# Mutating a minibinder against AdhR

The binder covers a helical surface of AdhR, an HTH-type transcriptional regulator from Bacillota. At one end, a histidine sits beside a hydrophobic patch of isoleucine and leucine. Lysines and glutamates follow, then a glutamine and a phenylalanine. Every structure and binding effect described here comes from computation, not experiment.

Target sequence: MFSMNETCKLTNMTYETLKYYCNEGLIHNVKRDKNNYRIFDDKDISWIKSLSCLKQCGMGISEMKQYVQLCMEGDTSIPKRQAILDHKKILLVAKLKEIEESLQFIETKQQFYKDVITGKVTTKGSND

Starting binder, 87 residues: SGKEIIRAAIDKAIKAAKEAGVSPDAVKLLTKEAEEVGKLPGPTPADVNRALEKIAEVVKDPKELQKIADALDILRRAVNEVNLKNN

Computed backbone of the complex, before any changes:
């Protein structure tokens, strides 16, 4: 069993973010010790790490609550869960393509400056 | 010209979306957002992705959104090509 602080360390979360997840109901059946402090088991740690992955994929809190609610409804909700993830994946793939094109832009600039240095091209008459 | 290349890519993207069976309402939204990108001075691939994000707020069916994203890839590549030539 892990404390709030131990769970934050294991999941790379701030105390305030973990507290917020608990208060918003994103973590089900959180137990409390004899002193009424929250305690977490290994399944809770795995679940919290999954929530962090969803957040890193660009889910807002509202989307995460919707996804968690569907998970609580059992296997009949799997098609709806797939649709949410498929929809998010489309946006992530578009972002990946943007990053790839930004790298291509940088490479083109690097080659241009190499060519200027070696005398293959000139910047005379350019604002560069 | 870069404006002509981008205009042609907008038209091609709209045509591709229609041919893929994107609904008329979603085609109207795609048209609006793609034309807003074309009006920008020096549009970038990031501007095209912002257009996709706006469309994704309305189009929730991932199969339809994928068709729209594929159509917008036409515009994104054209915008990137223009940027590479201008620099």
């Amino acid at each position: 069993m892990f404390s709030m602080n131990e769970t934050c360390k294991l999941t790379n979360m701030t105390y305030e973010t973990l507290k917020y997840y608990c208060n918003e109901g994103l973590i089900h059946n959180v137990k409390r010790d004899k002193n009424n402090y929250r305690i977490f088991d290994d399944k809770d740690i795995s679940w919290i790490k999954s929530l962090s992955c969803l957040k890193q994929c660009g889910m807002g809190i509202s989307e995460m609550k919707q996804y968690v609610q569907l998970c609580m409804e059992g296997d009949t909700s799997i098609p709806k869960r797939q649709a949410i993830l498929d929809h998010k994946k489309i946006l992530l793939v578009a972002k990946l393509k943007e990053i790839e094109e930004s790298l291509q832009f940088i490479e083109t600039k690097q080659q241009f400056y190499k060519d200027v240095i070696t005398g293959k091209v000139t910047t005379k008459g350019s604002n560069d | 010209s870069g404006k002509e290349i981008i205009r042609a890519a907008i038209d091609k993207a709209i045509k591709a979306a229609k041919e893929a069976g994107v609904s008329p309402d979603a085609v109207k939204l795609l048209t609006k957002e793609a034309e807003e990108v074309g009006k920008l001075p020096g549009p970038t691939p990031a501007d095209v992705n912002r257009a996709l994000e706006k469309i994704a707020e309305v189009v929730k069916d991932p199969k339809e959104l994928q068709k729209i994203a594929d159509a917008l890839d036409i515009l994104r590549r054209a915008v990137n090509e223009v940027n590479l030539k201008n620099n």

The binder meets this surface mainly through helices 3 and 4. Each design is made from, and compared with, the best so far, called the parent sequence. Mutations are always in the binder.

## Design 1: L52M, K60A, R76K

Together, L52M, K60A and R76K are computed to be strongly unfavorable. In the parent, Leu52 rests against target Leu91, Lys60 grazes target His87, and Arg76 forms a salt bridge with target Glu101. The mutant has no reliable modelled placement, so the cause stays open.

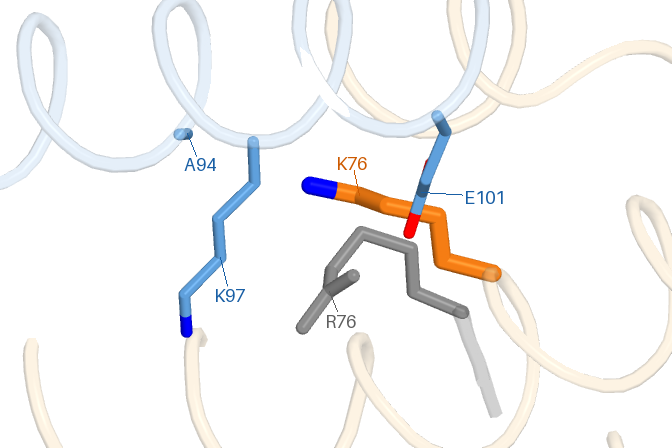
R76K near target Lys97 and Glu101, with the old side chain gray, the new one orange and target residues blue. Each close-up shows one of several predicted models, with close polar atoms joined by dashes; a bond that most other predictions lack is treated as absent in the text.

## Design 2: A69T, N80D

The pair A69T and N80D is computed to be highly unfavorable, and the complex cannot be modelled with confidence. Ala69 only brushes target Ile90, while Asn80 lies against target Glu101 and hydrogen-bonds to target Gln104. Aspartate may repel that glutamate, though threonine could also contribute.

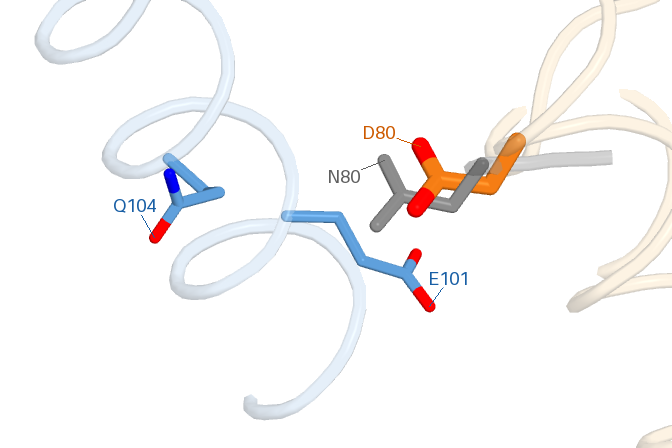
N80D with target Glu101 and Gln104.

## Design 3: R76L, N87S

Combining R76L with N87S is computed to be unfavorable. Leu76 still touches target Glu101 but cannot form a salt bridge, and binder Asn80 and Leu84 lose target Gln104. New hydrogen bonds from the binder's terminal Ser87 to target Lys109 apparently do not compensate.

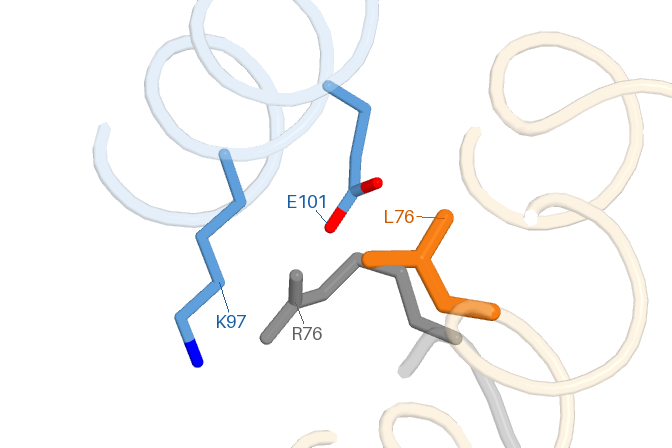
R76L with target Lys97 and Glu101.

## Design 4: N49L, Q66F, N80R

For N49L, Q66F and N80R, the computed effect is unfavorable. On helix 3, Asn49 hydrogen-bonds to target Glu98 and the backbone of target Ala94; leucine keeps only nonpolar contact. Phe66 skims target Ile90, where glutamine sat snugly. Arg80 preserves asparagine's contacts, so the other mutations are more obvious suspects.

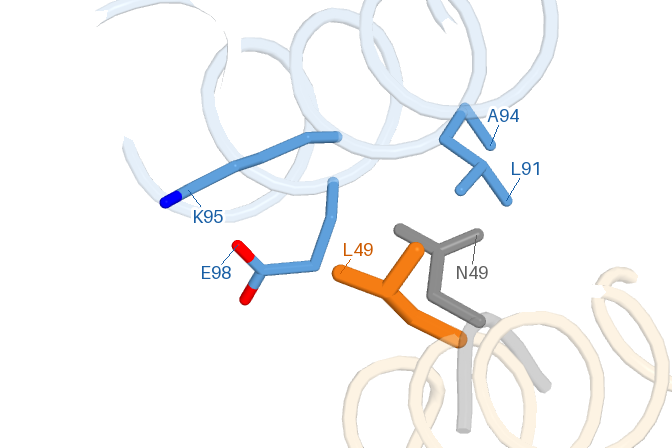
N49L with target Ala94, Lys95 and Glu98.

## Design 5: A56G, R76M, R77L

A56G, R76M and R77L are jointly computed to be unfavorable. Gly56 keeps a backbone hydrogen bond to target His87 but lacks the methyl group that met target Leu91. Met76 gives up the salt bridge to target Glu101, and position 77 remains peripheral. Either loss could matter.

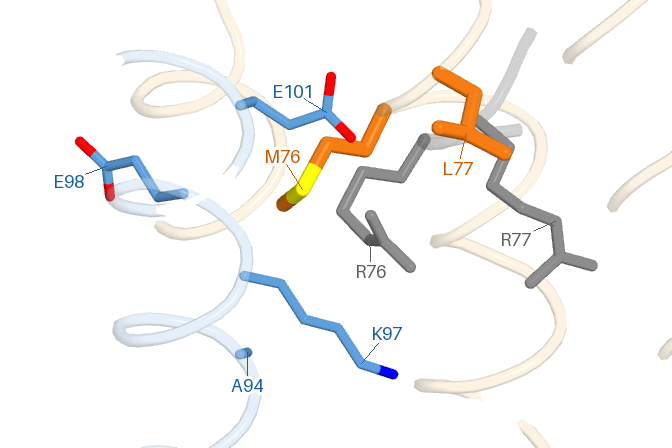
R76M and R77L near target Lys97, Glu98 and Glu101.

## Design 6: N80E

On its own, N80E is computed to be unfavorable. The hydrogen bond to target Gln104 disappears, and a negative charge now sits beside target Glu101. Repulsion is a reasonable inference, and would also fit the aspartate in design 2.

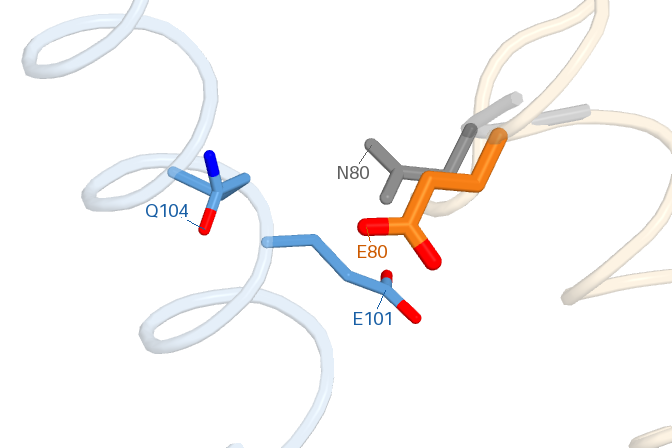
N80E with target Glu101 and Gln104.

## Design 7: A46S, N49H

The computed result of A46S with N49H is unfavorable. Ser46 gains a hydrogen bond to target Glu98, but His49 loses asparagine's bonds to that residue and to the target Ala94 backbone. As in design 4, the small amide's hydrogen bonds seem hard to replace.

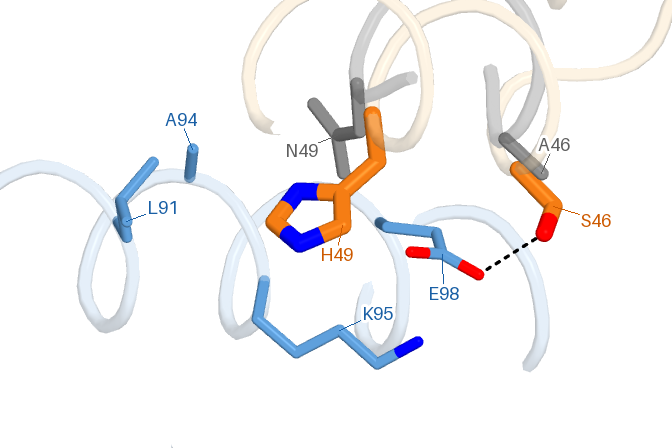
N49H and A46S near target Ala94, Lys95 and Glu98.

## Design 8: L65K

L65K is computed to be strongly unfavorable. Leu65, on helix 4, nestles against target His87 and Ile90; with lysine, no dependable binding arrangement emerges. Burying a charge against this largely nonpolar patch is probably costly.

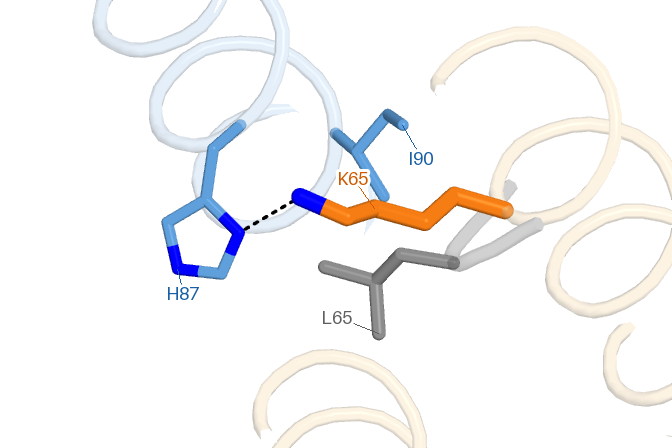
L65K with target His87 and Ile90.

## Design 9: L65S

The single mutation L65S is computed to be very unfavorable, again leaving the binder's placement uncertain. Serine is uncharged but small and polar, which suggests that target His87 and Ile90 need hydrophobic bulk opposite them.

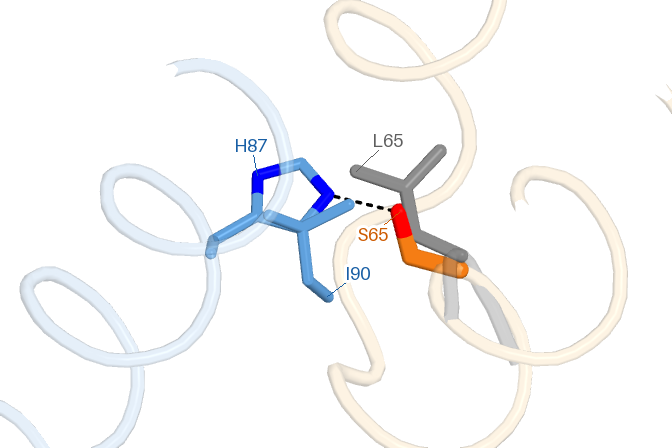
L65S with target His87 and Ile90.

## Design 10: A46G, N86S

Together, A46G and N86S are computed to be favorable, and both enter the parent sequence. Position 46 just grazes target Glu98 before and after, and binder position 86, in the tail, makes no consistent contact. The contacts do not explain the gain.

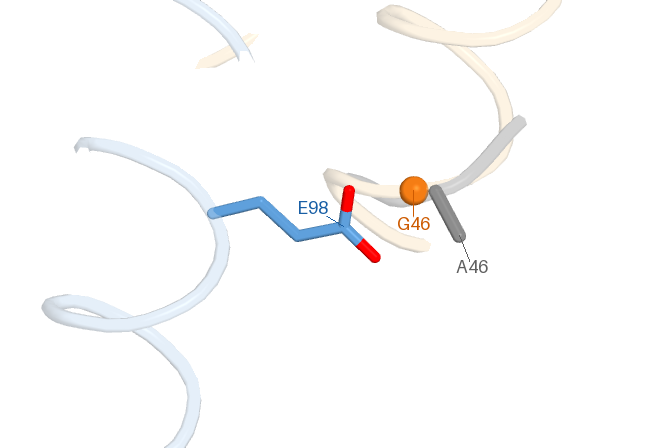
A46G with target Glu98.

## Design 11: L65F

L65F is computed to be favorable and is carried forward. Phenylalanine retains leucine's contacts with target His87 and Ile90 and also reaches target Leu91. The larger nonpolar side chain likely fills the patch better, consistent with the lysine and serine results. Farther away, the backbone of binder Asn87 gains a hydrogen bond to target Lys109.

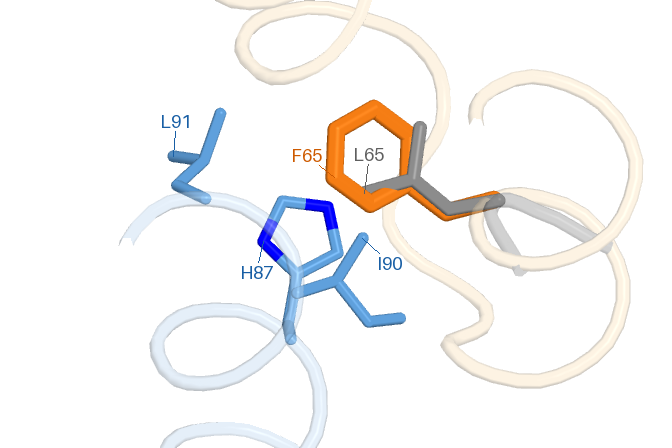
L65F with target His87, Ile90 and Leu91.

## Design 12: L52P, K60Q

Pairing L52P with K60Q is computed to be highly unfavorable, with no trustworthy model of the complex. Proline removes the leucine lying against target Leu91 and may distort helix 3. Lys60 has little contact to lose, although its role is not tested separately.

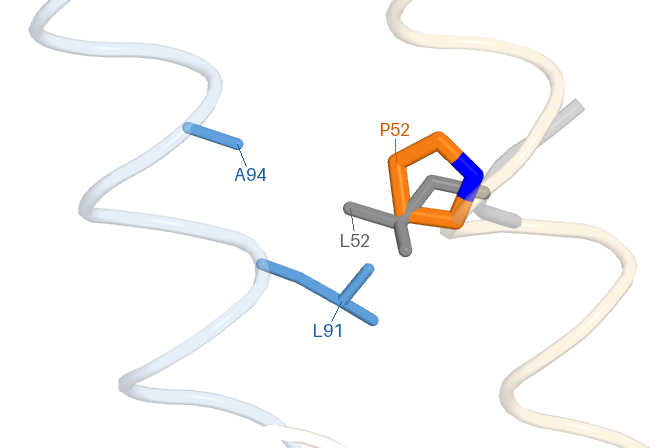
L52P with target Leu91 and Ala94.

## Design 13: E4A, P41A, N80H

The combination of E4A, P41A and N80H is computed to be favorable and becomes the parent sequence. His80 keeps the contact with target Glu101 and the hydrogen bond to target Gln104, and now also presses against that glutamine. Binder Asn87 loses its bond to target Lys109. Positions 4 and 41 make no steady target contact, so histidine is a plausible but unproven source of the gain.

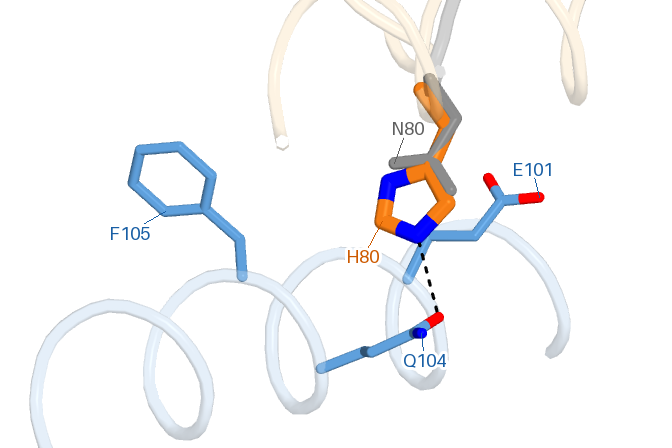
N80H with target Glu101, Gln104 and Phe105.

## Design 14: F65Y, D73S

F65Y plus D73S is computed to be unfavorable. Tyr65 and binder Ala56 both lose target Leu91, and Ser73 abandons aspartate's salt bridge to target Lys97. Binder Glu53 picks up Leu91 and a salt bridge to target Lys95, seemingly too little in return. Either mutation could be responsible.

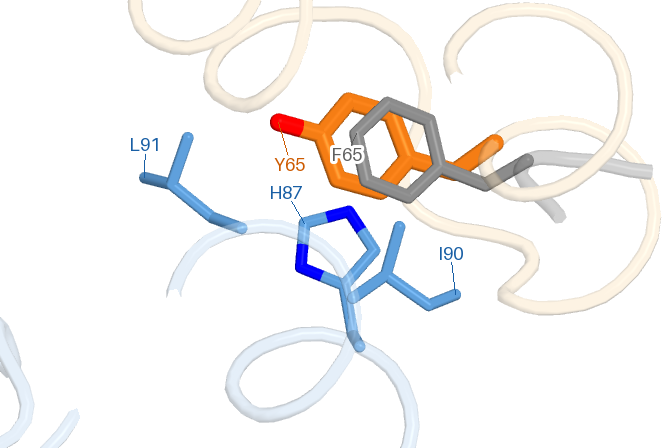
F65Y with target His87, Ile90 and Leu91.

## Design 15: R76H, H80K

R76H and H80K are computed to be strongly unfavorable as a pair. His76 hydrogen-bonds to target Glu101, and Lys80 takes over the salt bridge but loses target Gln104. Binder Pro45 also parts from Glu101, and binder Leu84 from target Phe105. A relocated salt bridge appears not to offset these losses.

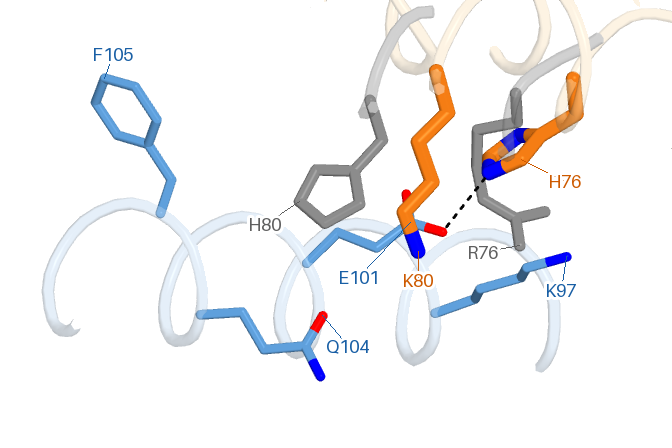
R76H and H80K near target Lys97, Glu101 and Gln104.

## Design 16: P62V

Alone, P62V is computed to be very unfavorable, and the mutant cannot be placed reliably. Pro62, near the start of helix 4, fits against target Ala83, Asp86 and His87. Its rigid ring may both suit this surface and help begin the helix in a way branched valine cannot.

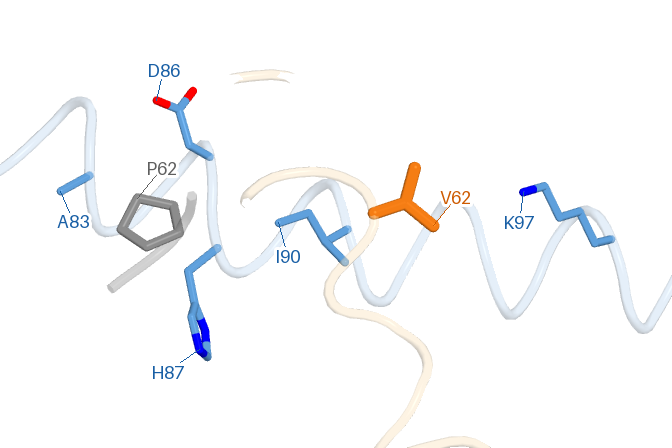
P62V laid onto the earlier design's pose, with target Ala83, Asp86 and His87.

## Design 17: P62V, H80N, S86K

With P62V, H80N and S86K, the computed effect is strongly unfavorable and the arrangement again uncertain. Asn80 restores the starting residue opposite target Gln104, and binder position 86 has no steady contact in the parent. Design 16 shows that valine alone could account for this.

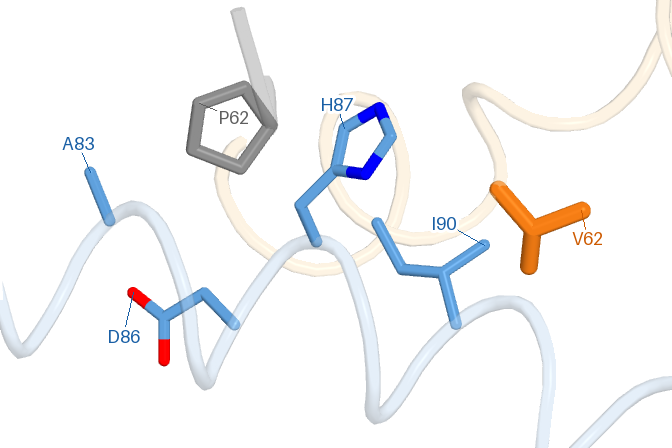
P62V laid onto the earlier design's pose, near target Asp86, His87 and Ile90.

## Design 18: G46S, F65L, S86Q

The set G46S, F65L and S86Q is computed to be unfavorable. Ser46 hydrogen-bonds to target Glu98 and binder Gln86 stays clear of the target, while Leu65 falls short of target Leu91. Reversing design 11's mutation probably contributes, though it is not isolated here.

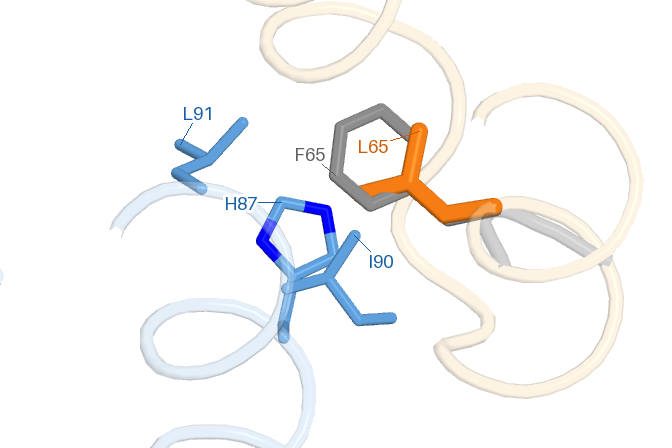
F65L with target His87, Ile90 and Leu91.

## Design 19: A56V, A69G, R76F

Taken together, A56V, A69G and R76F are computed to be highly unfavorable, yielding no credible complex. Valine might crowd target Leu91, glycine might loosen helix 4, and phenylalanine cannot form a salt bridge with target Glu101. These possibilities cannot be separated.

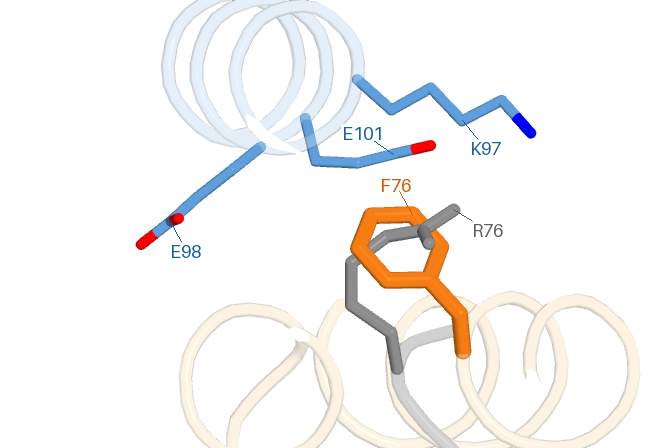
R76F with target Lys97, Glu98 and Glu101.

## The resulting binder

Design 13 is the best overall, carrying E4A, P41A, A46G, L65F, N80H and N86S. It is computed to be much more favorable than the starting binder, with a confidently modelled interface.

Final sequence: SGKAIIRAAIDKAIKAAKEAGVSPDAVKLLTKEAEEVGKLAGPTPGDVNRALEKIAEVVKDPKEFQKIADALDILRRAVHEVNLKSN

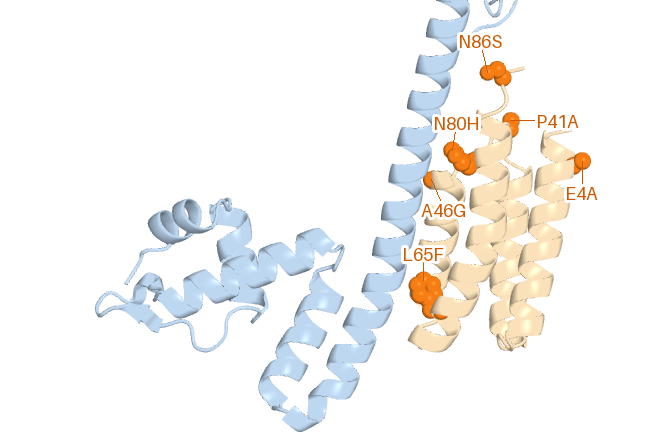
The final complex, with the target pale blue, the binder pale orange and side chains that differ from the start as orange spheres.

## What this target wants

The predictions favor a large hydrophobic residue at binder position 65, with phenylalanine spanning target His87, Ile90 and Leu91, and proline at 62 against target Ala83, Asp86 and His87. Single mutations support both preferences. Binder Leu52 and Ala56 help cover Leu91, and the backbone of binder Val59 hydrogen-bonds to His87.

Along the polar stretch, the favored binder has Asn49 bonding to target Ala94 and Glu98, Asp73 paired with target Lys97, and Arg76 paired with target Glu101. Every design replacing one of these is predicted to fare worse, though always with other mutations present. Position 80 appears to suit a neutral hydrogen-bonding residue such as histidine facing target Gln104, and binder Leu84 supplies a nonpolar partner for target Phe105.

The predictions argue against lysine or serine at 65, valine at 62, an acidic residue at 80 and, less certainly, proline within helix 3. They also caution against trading established contacts for a new hydrogen bond or salt bridge elsewhere.